The target is a bacterial HMA domain-containing protein.

Target sequence: MKRVIEVEGMCCERCAERAEKKLRLLDGVSGAKANFKKGVIFVETELPDEALSACVTEAGFTVKCIRERRGLFG

Starting nanobody, numbered sequentially along the chain: EVQLVESGGGLVQAGGSLGLSCSASGLVSSLSSTGWYRQAPGKQREFVARIFKSGYLLYADTVKGRFTISRDNAKNTVYLQMNSLKPEDTAVYYCSSIDTGNRLYWGQGTLVTVSS

In silico complex, binder last:
Amino acid sequence: MKRVIEVEGMCCERCAERAEKKLRLLDGVSGAKANFKKGVIFVETELPDEALSACVTEAGFTVKCIRERRGLFG
Amino acid sequence: EVQLVESGGGLVQAGGSLGLSCSASGLVSSLSSTGWYRQAPGKQREFVARIFKSGYLLYADTVKGRFTISRDNAKNTVYLQMNSLKPEDTAVYYCSSIDTGNRLYWGQGTLVTVSS
Repeated sequence: MKRVIEVEGMCCERCAERAEKKLRLLDGVSGAKANFKKGVIFVETELPDEALSACVTEAGFTVKCIRERRGLFG
Repeated sequence: EVQLVESGGGLVQAGGSLGLSCSASGLVSSLSSTGWYRQAPGKQREFVARIFKSGYLLYADTVKGRFTISRDNAKNTVYLQMNSLKPEDTAVYYCSSIDTGNRLYWGQGTLVTVSS
């Protein structure tokens, strides 16, 4: 399942890399990619939102919201 | 505000087991999750495990299957049972909690040393 985490405080590429690394180390995360210019992290996982939020909060960023990423087919 | 105190650290031989405790005091009803992190000398702090108020359990890949996190709500205490310990598990272990306002709290840490 692809999720989008909208964040504040991710101001540069190094911040994006830190977020990606911390998420990838969680059991159950198969992919993580951050775009600091858009303030979003794309993550592939079945973990609940509260687990993703805790990881991002520990990394030093503020979670604005988490939603399921959807393409043309849902 | 919340205060966290870790205990249970010590010296243990490789292959052995050790249990850690994290006692919380203060406004504990506001906590949404509590977990464990560890920091070995010269390394960055890394996530170990977290238990959520919902009962969901989260583990780092490196400890899954060996470590078990649990909670006793009557005592406001979170436990980390560490089995099949390896020398690379040697670190200062920190308890950390997040409250419903996403405020982050840390304990002072307890040292675990795993000898061969």

All structures and binding changes here are computed predictions, not measurements.

## Candidate 1

Do the binder mutations Tyr56Phe and Gly101Ala together damage predicted binding? They don't; predicted binding improves greatly, and this becomes the working design.

In CDR2, Tyr56 lies against the target's Leu47 and Pro48. Phe56 keeps both contacts and adds Ala51, so a ring without a hydroxyl may suit this nonpolar patch better. Position 101, in CDR3, has no lasting target contact before or after. This candidate alone cannot separate the two mutations.

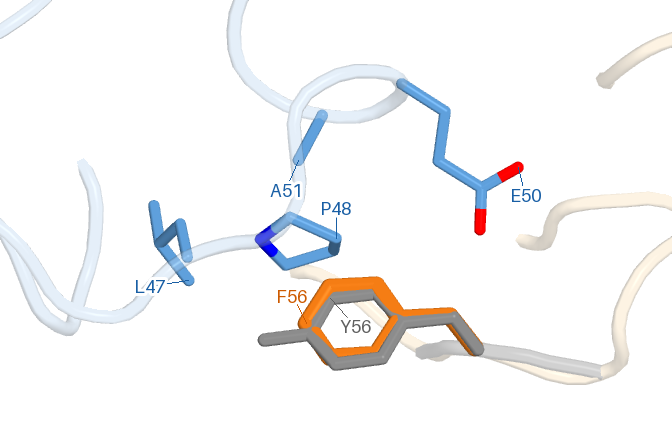
Tyr56Phe beside the target's Leu47, Pro48, Glu50 and Ala51, with the old side chain gray, the new one orange and target residues blue. Dashes in these pictures mark polar contacts in a single prediction; the text follows the consensus of the predictions, so the two can differ.

## Candidate 2

After Phe52Lys, is the binder predicted to attach better than the working design? No, it is predicted to attach far less well.

The binder's Phe52, in CDR2, rests on Glu50, Ala51 and Ala54 of a target helix. With lysine, the complex cannot be placed reliably. Although Glu50 offers an opposite charge, a flexible, charged chain probably cannot replace a flat ring over the small alanines.

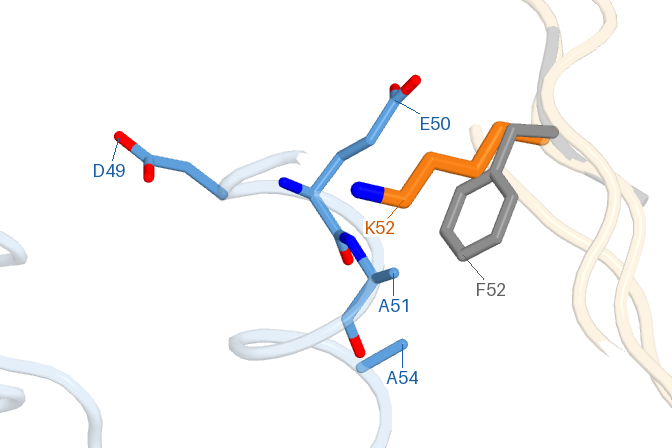
Phe52Lys laid onto the earlier pose, near the target's Asp49, Glu50, Ala51 and Ala54.

## Candidate 3

In which direction does Leu58Pro push predicted binding? Steeply downward.

The binder's Leu58, in CDR2, nestles among the target's Leu26, Leu47 and Ala51. The proline variant has no dependable binding arrangement. Proline is shorter and constrains the backbone, so it may both vacate this hydrophobic patch and distort the binder.

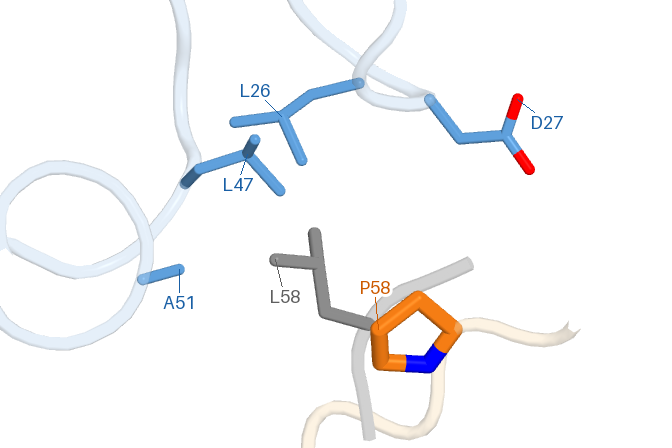
Leu58Pro near the target's Leu26, Asp27, Leu47 and Ala51.

## Candidate 4

True or false: would Phe56Val boost the binder's predicted affinity? False; predicted affinity drops sharply.

Phe56 spans the target's Leu47, Pro48 and Ala51, whereas valine touches only Pro48. It is nonpolar but apparently too short to cover the patch.

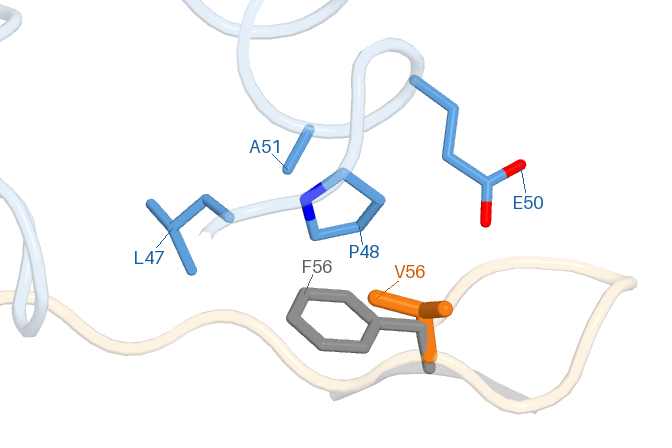
Phe56Val beside the target's Leu47, Pro48, Glu50 and Ala51.

## Candidate 5

Does Leu104Asp harm modelled binding? It does; modelled binding suffers badly.

The binder's Leu104, in CDR3, only grazes the target's Thr57 and Glu58. With aspartate, no reliable complex emerges. Repulsion from the negatively charged Glu58 is a plausible cause.

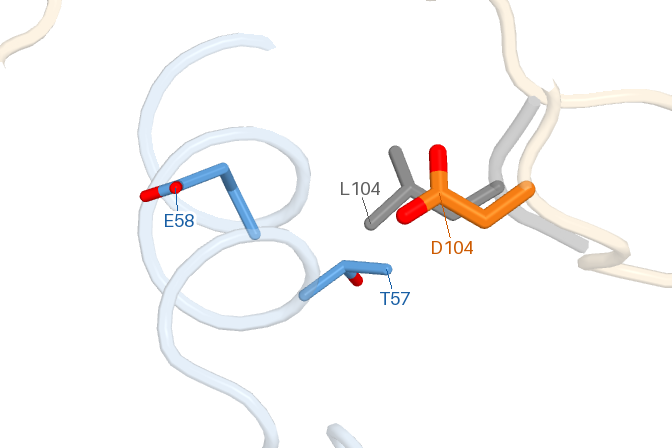
Leu104Asp laid onto the earlier pose, near the target's Thr57 and Glu58.

## Candidate 6

Is the binder expected to attach better after Tyr59Ala? No, it is expected to attach less well.

The binder's Tyr59, in CDR2, forms a backbone-to-backbone hydrogen bond with the target's Asp27. Alanine keeps that bond, so the contacts don't explain the loss.

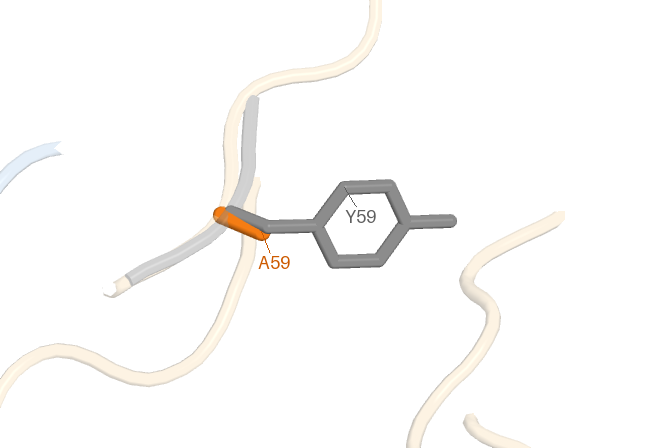
Tyr59Ala, with no target residue close enough to be drawn.

## Candidate 7

Which way does Tyr59Ile move computed binding? Far downward.

The backbone hydrogen bond to the target's Asp27 disappears, leaving only a glancing contact. Isoleucine branches right next to the backbone and may shift it out of position.

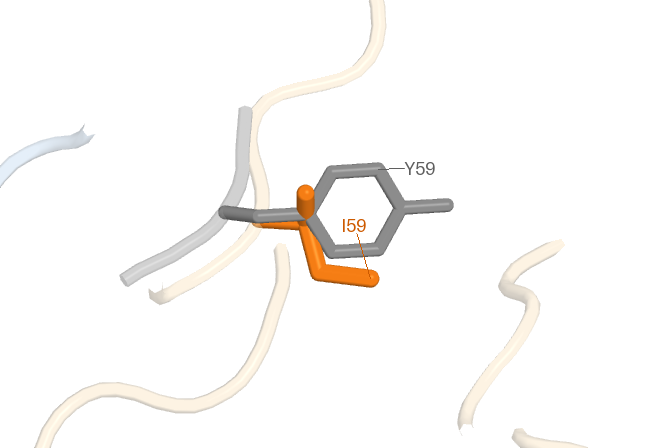
Tyr59Ile, with no target residue near enough to show.

## Candidate 8

True or false: would Phe56Tyr raise predicted affinity? False; predicted affinity falls a long way.

The restored tyrosine still meets the target's Leu47 and Pro48 but loses Ala51. Because the binder keeps Ala101, this reversal isolates position 56 and shows that phenylalanine matters in its own right. The polar hydroxyl probably keeps the ring from settling as closely.

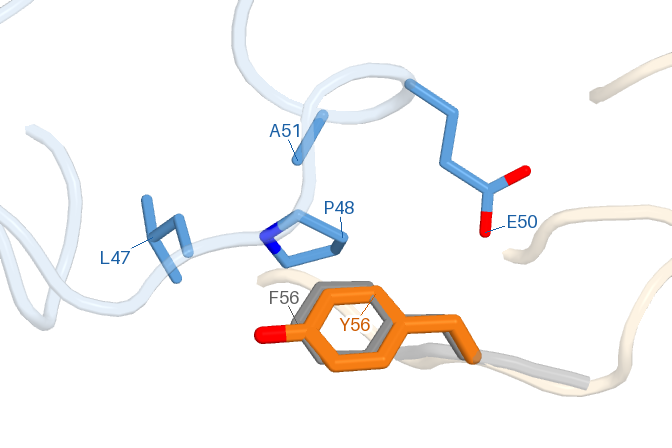
Phe56Tyr beside the target's Leu47, Pro48, Glu50 and Ala51.

## Candidate 9

Do Phe56Asn and Asn102Leu together damage predicted binding? They do, severely.

Beforehand, the binder's Phe56 covers the target's Leu47, Pro48 and Ala51, while Asn102 in CDR3 just brushes Thr57. Afterward, the binder's placement is uncertain. Trading the ring for a small polar amide is the likelier cause, given the other results at 56, but Leu102 may contribute.

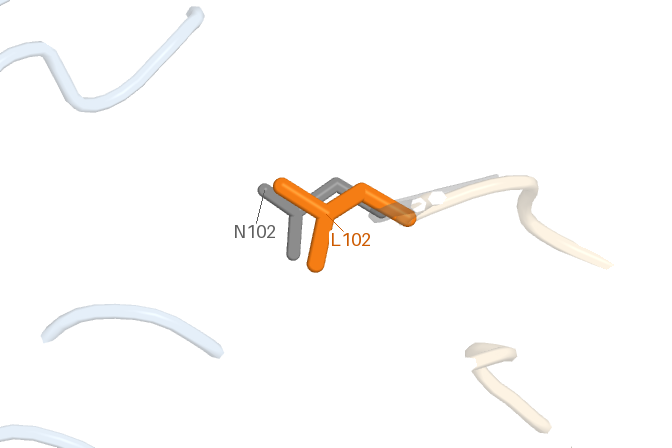
Asn102Leu laid onto the earlier pose, with no target residue close enough to be drawn.

## Candidate 10

With Phe56Ile and Ile98Leu, is the binder predicted to hold the target better? No, its predicted hold is much weaker.

Ile56 keeps the target's Pro48 and picks up Glu50, but loses Leu47 and Ala51. In CDR3, Ile98 contacts the target's Ala54 and Thr57, while Leu98 reaches only Ala54. Both positions stay hydrophobic, which suggests that shape matters too, though their separate effects are unknown.

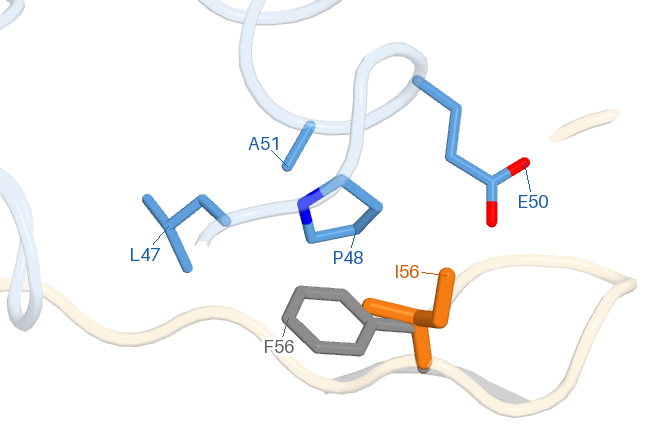
Phe56Ile beside the target's Leu47, Pro48, Glu50 and Ala51.

## Candidate 11

In which direction do Phe52Gly and Phe56Val push modelled binding? Sharply downward.

The binder loses both rings that cover the target from Leu47 to Ala54, and no trustworthy complex is found. Val56 is already costly alone, and glycine presumably leaves a further gap over the helix.

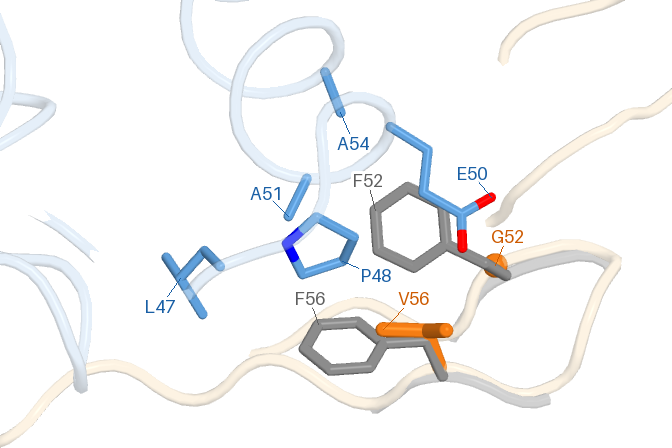
Phe52Gly and Phe56Val laid onto the earlier pose, near the target's Leu47, Pro48, Glu50, Ala51 and Ala54.

## Candidate 12

True or false: would Leu104Met boost predicted affinity? True; predicted affinity goes up. Met104 joins Phe56 and Ala101 in the working design.

Where leucine only skims the target's Thr57 and Glu58, methionine settles against both. Its longer, flexible chain probably reaches their nonpolar portions without the charge that aspartate brings.

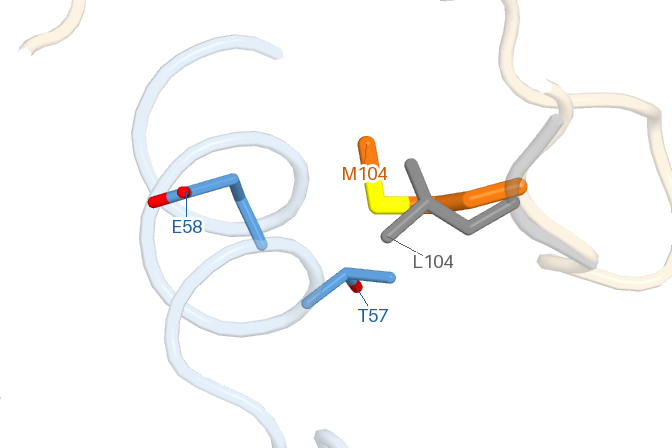
Leu104Met beside the target's Thr57 and Glu58.

## Candidate 13

Does Tyr59Arg hurt computed binding? It doesn't; computed binding is about level, and the working design keeps Tyr59.

Arginine preserves the backbone hydrogen bond to the target's Asp27 but gains no salt bridge. Like tyrosine, and unlike alanine or isoleucine, it is long and unbranched near the backbone, which may help support this part of the binder.

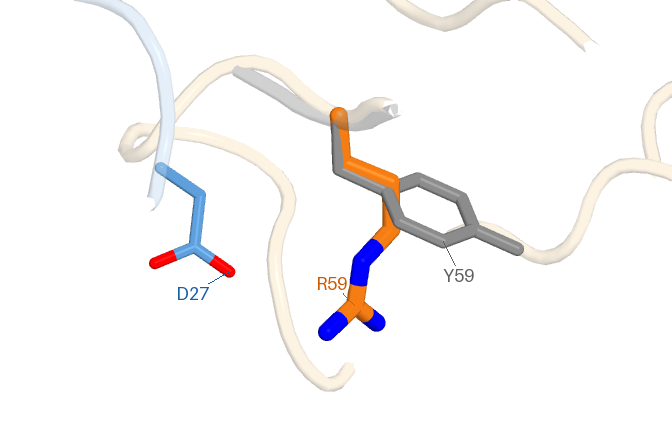
Tyr59Arg near the target's Asp27.

## Candidate 14

After Phe52Asp and Ser54Gly, is the binder expected to attach better? No, it is expected to attach much less well.

The binder gives up the ring over the target's Glu50, Ala51 and Ala54, along with the CDR2 hydroxyl of Ser54 that hydrogen-bonds to Glu50. No convincing complex results. Asp52 may also repel Glu50, but the two mutations cannot be disentangled.

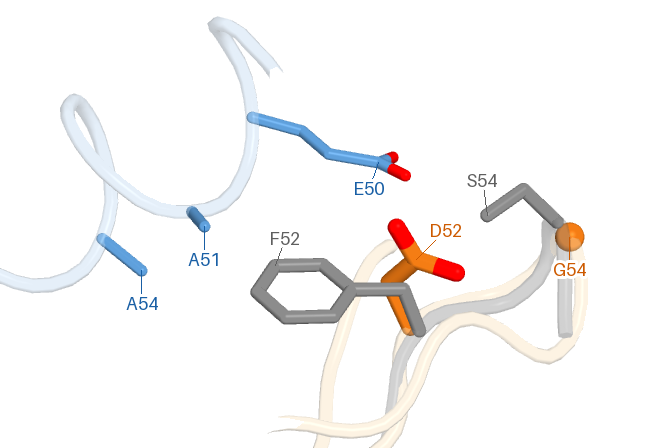
Phe52Asp and Ser54Gly laid onto the earlier pose, near the target's Glu50, Ala51 and Ala54.

## Candidate 15

Which way do Phe52Gly and Ile98Val move predicted binding? A long way down.

In the working design, the binder's Phe52 and Ile98 both touch the target's Ala54, and Phe52 also covers Glu50 and Ala51. Shrinking both probably leaves the helix uncovered, and the binder has no well-defined placement. Valine's own effect is unknown.

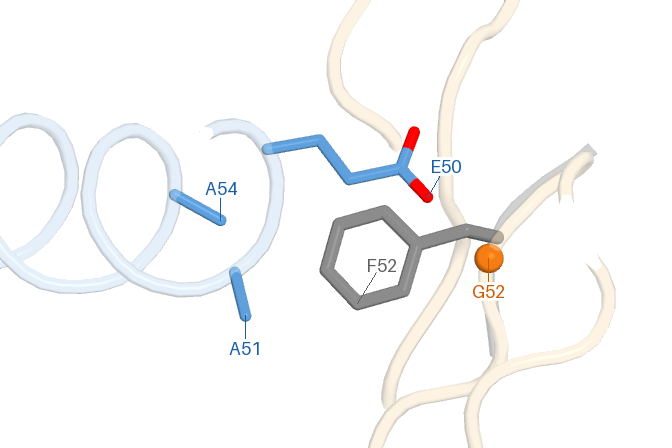
Phe52Gly laid onto the earlier pose, near the target's Glu50, Ala51 and Ala54.

## Candidate 16

True or false: would Leu58Arg and Asn102Met increase modelled affinity? False; modelled affinity plunges.

Arginine replaces the leucine tucked against the target's Leu26, Leu47 and Ala51, while methionine replaces an asparagine that hardly reaches Thr57. The complex cannot be modelled reliably. A bulky, charged group in the hydrophobic patch is the likelier problem, although neither mutation is tested alone.

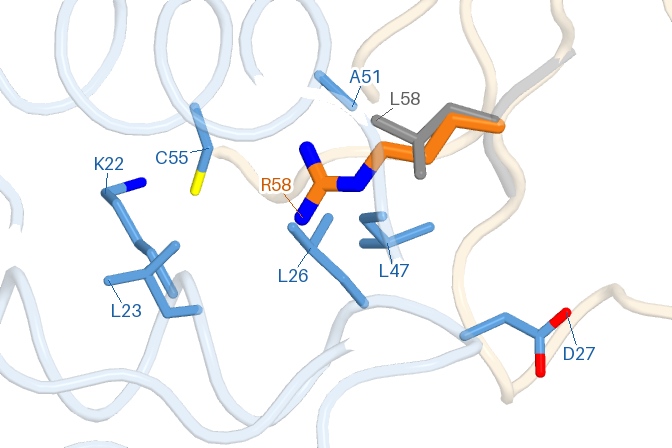
Leu58Arg laid onto the earlier pose, near the target's Lys22, Leu23, Leu26, Asp27, Leu47, Ala51 and Cys55.

## Candidate 17

Does Phe52Asn damage predicted binding? It does, heavily.

Without the ring on the target's Glu50, Ala51 and Ala54, the binder again finds no dependable position. Asparagine is neutral, so the common problem at 52 appears to be the loss of a broad nonpolar surface.

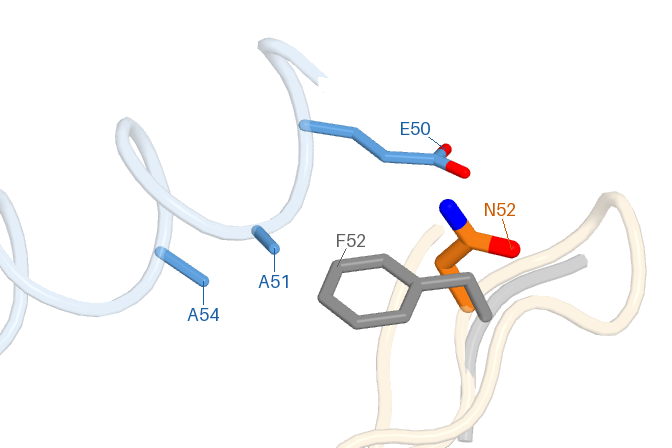
Phe52Asn laid onto the earlier pose, near the target's Glu50, Ala51 and Ala54.

## What the target wants

The best design is candidate 12, carrying Tyr56Phe, Gly101Ala and Leu104Met. Its interface is modelled with confidence, and its predicted binding is far better than that of the starting nanobody.

Final sequence: EVQLVESGGGLVQAGGSLGLSCSASGLVSSLSSTGWYRQAPGKQREFVARIFKSGFLLYADTVKGRFTISRDNAKNTVYLQMNSLKPEDTAVYYCSSIDTANRMYWGQGTLVTVSS

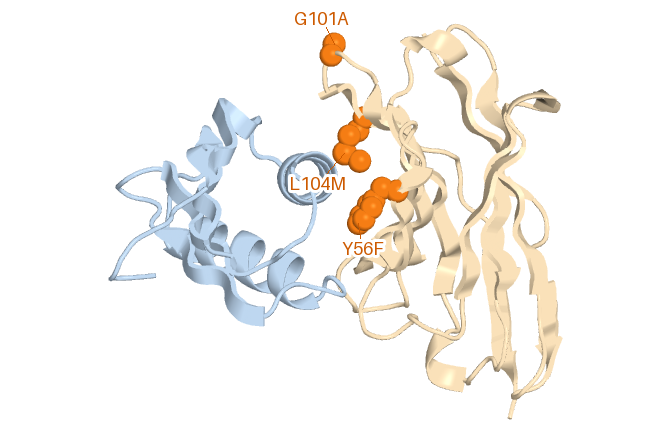
The final complex, with the target pale blue, the binder pale orange and side chains that differ from the start as orange spheres.

The predictions favor a hydrophobic CDR2 core around the target's Ala51. The binder's Phe52 covers the helix at Glu50, Ala51 and Ala54, Phe56 spans Leu47, Pro48 and Ala51, and Leu58 fills the space by Leu26 and Leu47. In CDR3, they favor flexible, uncharged Met104 against the target's Thr57 and Glu58. At binder position 59, tyrosine or arginine suits the backbone hydrogen bond to the target's Asp27.

Other contacts persist without being tested individually. The binder's Ser54 hydrogen-bonds to Glu50, and its Ile98 touches Ala54. From the framework, Phe47 meets the target's Leu26, Tyr37 and Trp106 lie against Glu58, and Arg45 and Lys64 form salt bridges with Glu58 and Asp27, respectively. Ala101 has no demonstrated role.

The predictions argue against small or polar replacements for either phenylalanine, and against even tyrosine at 56. They also disfavor proline and probably arginine at 58, alanine or isoleucine at 59, and a negative charge at 104.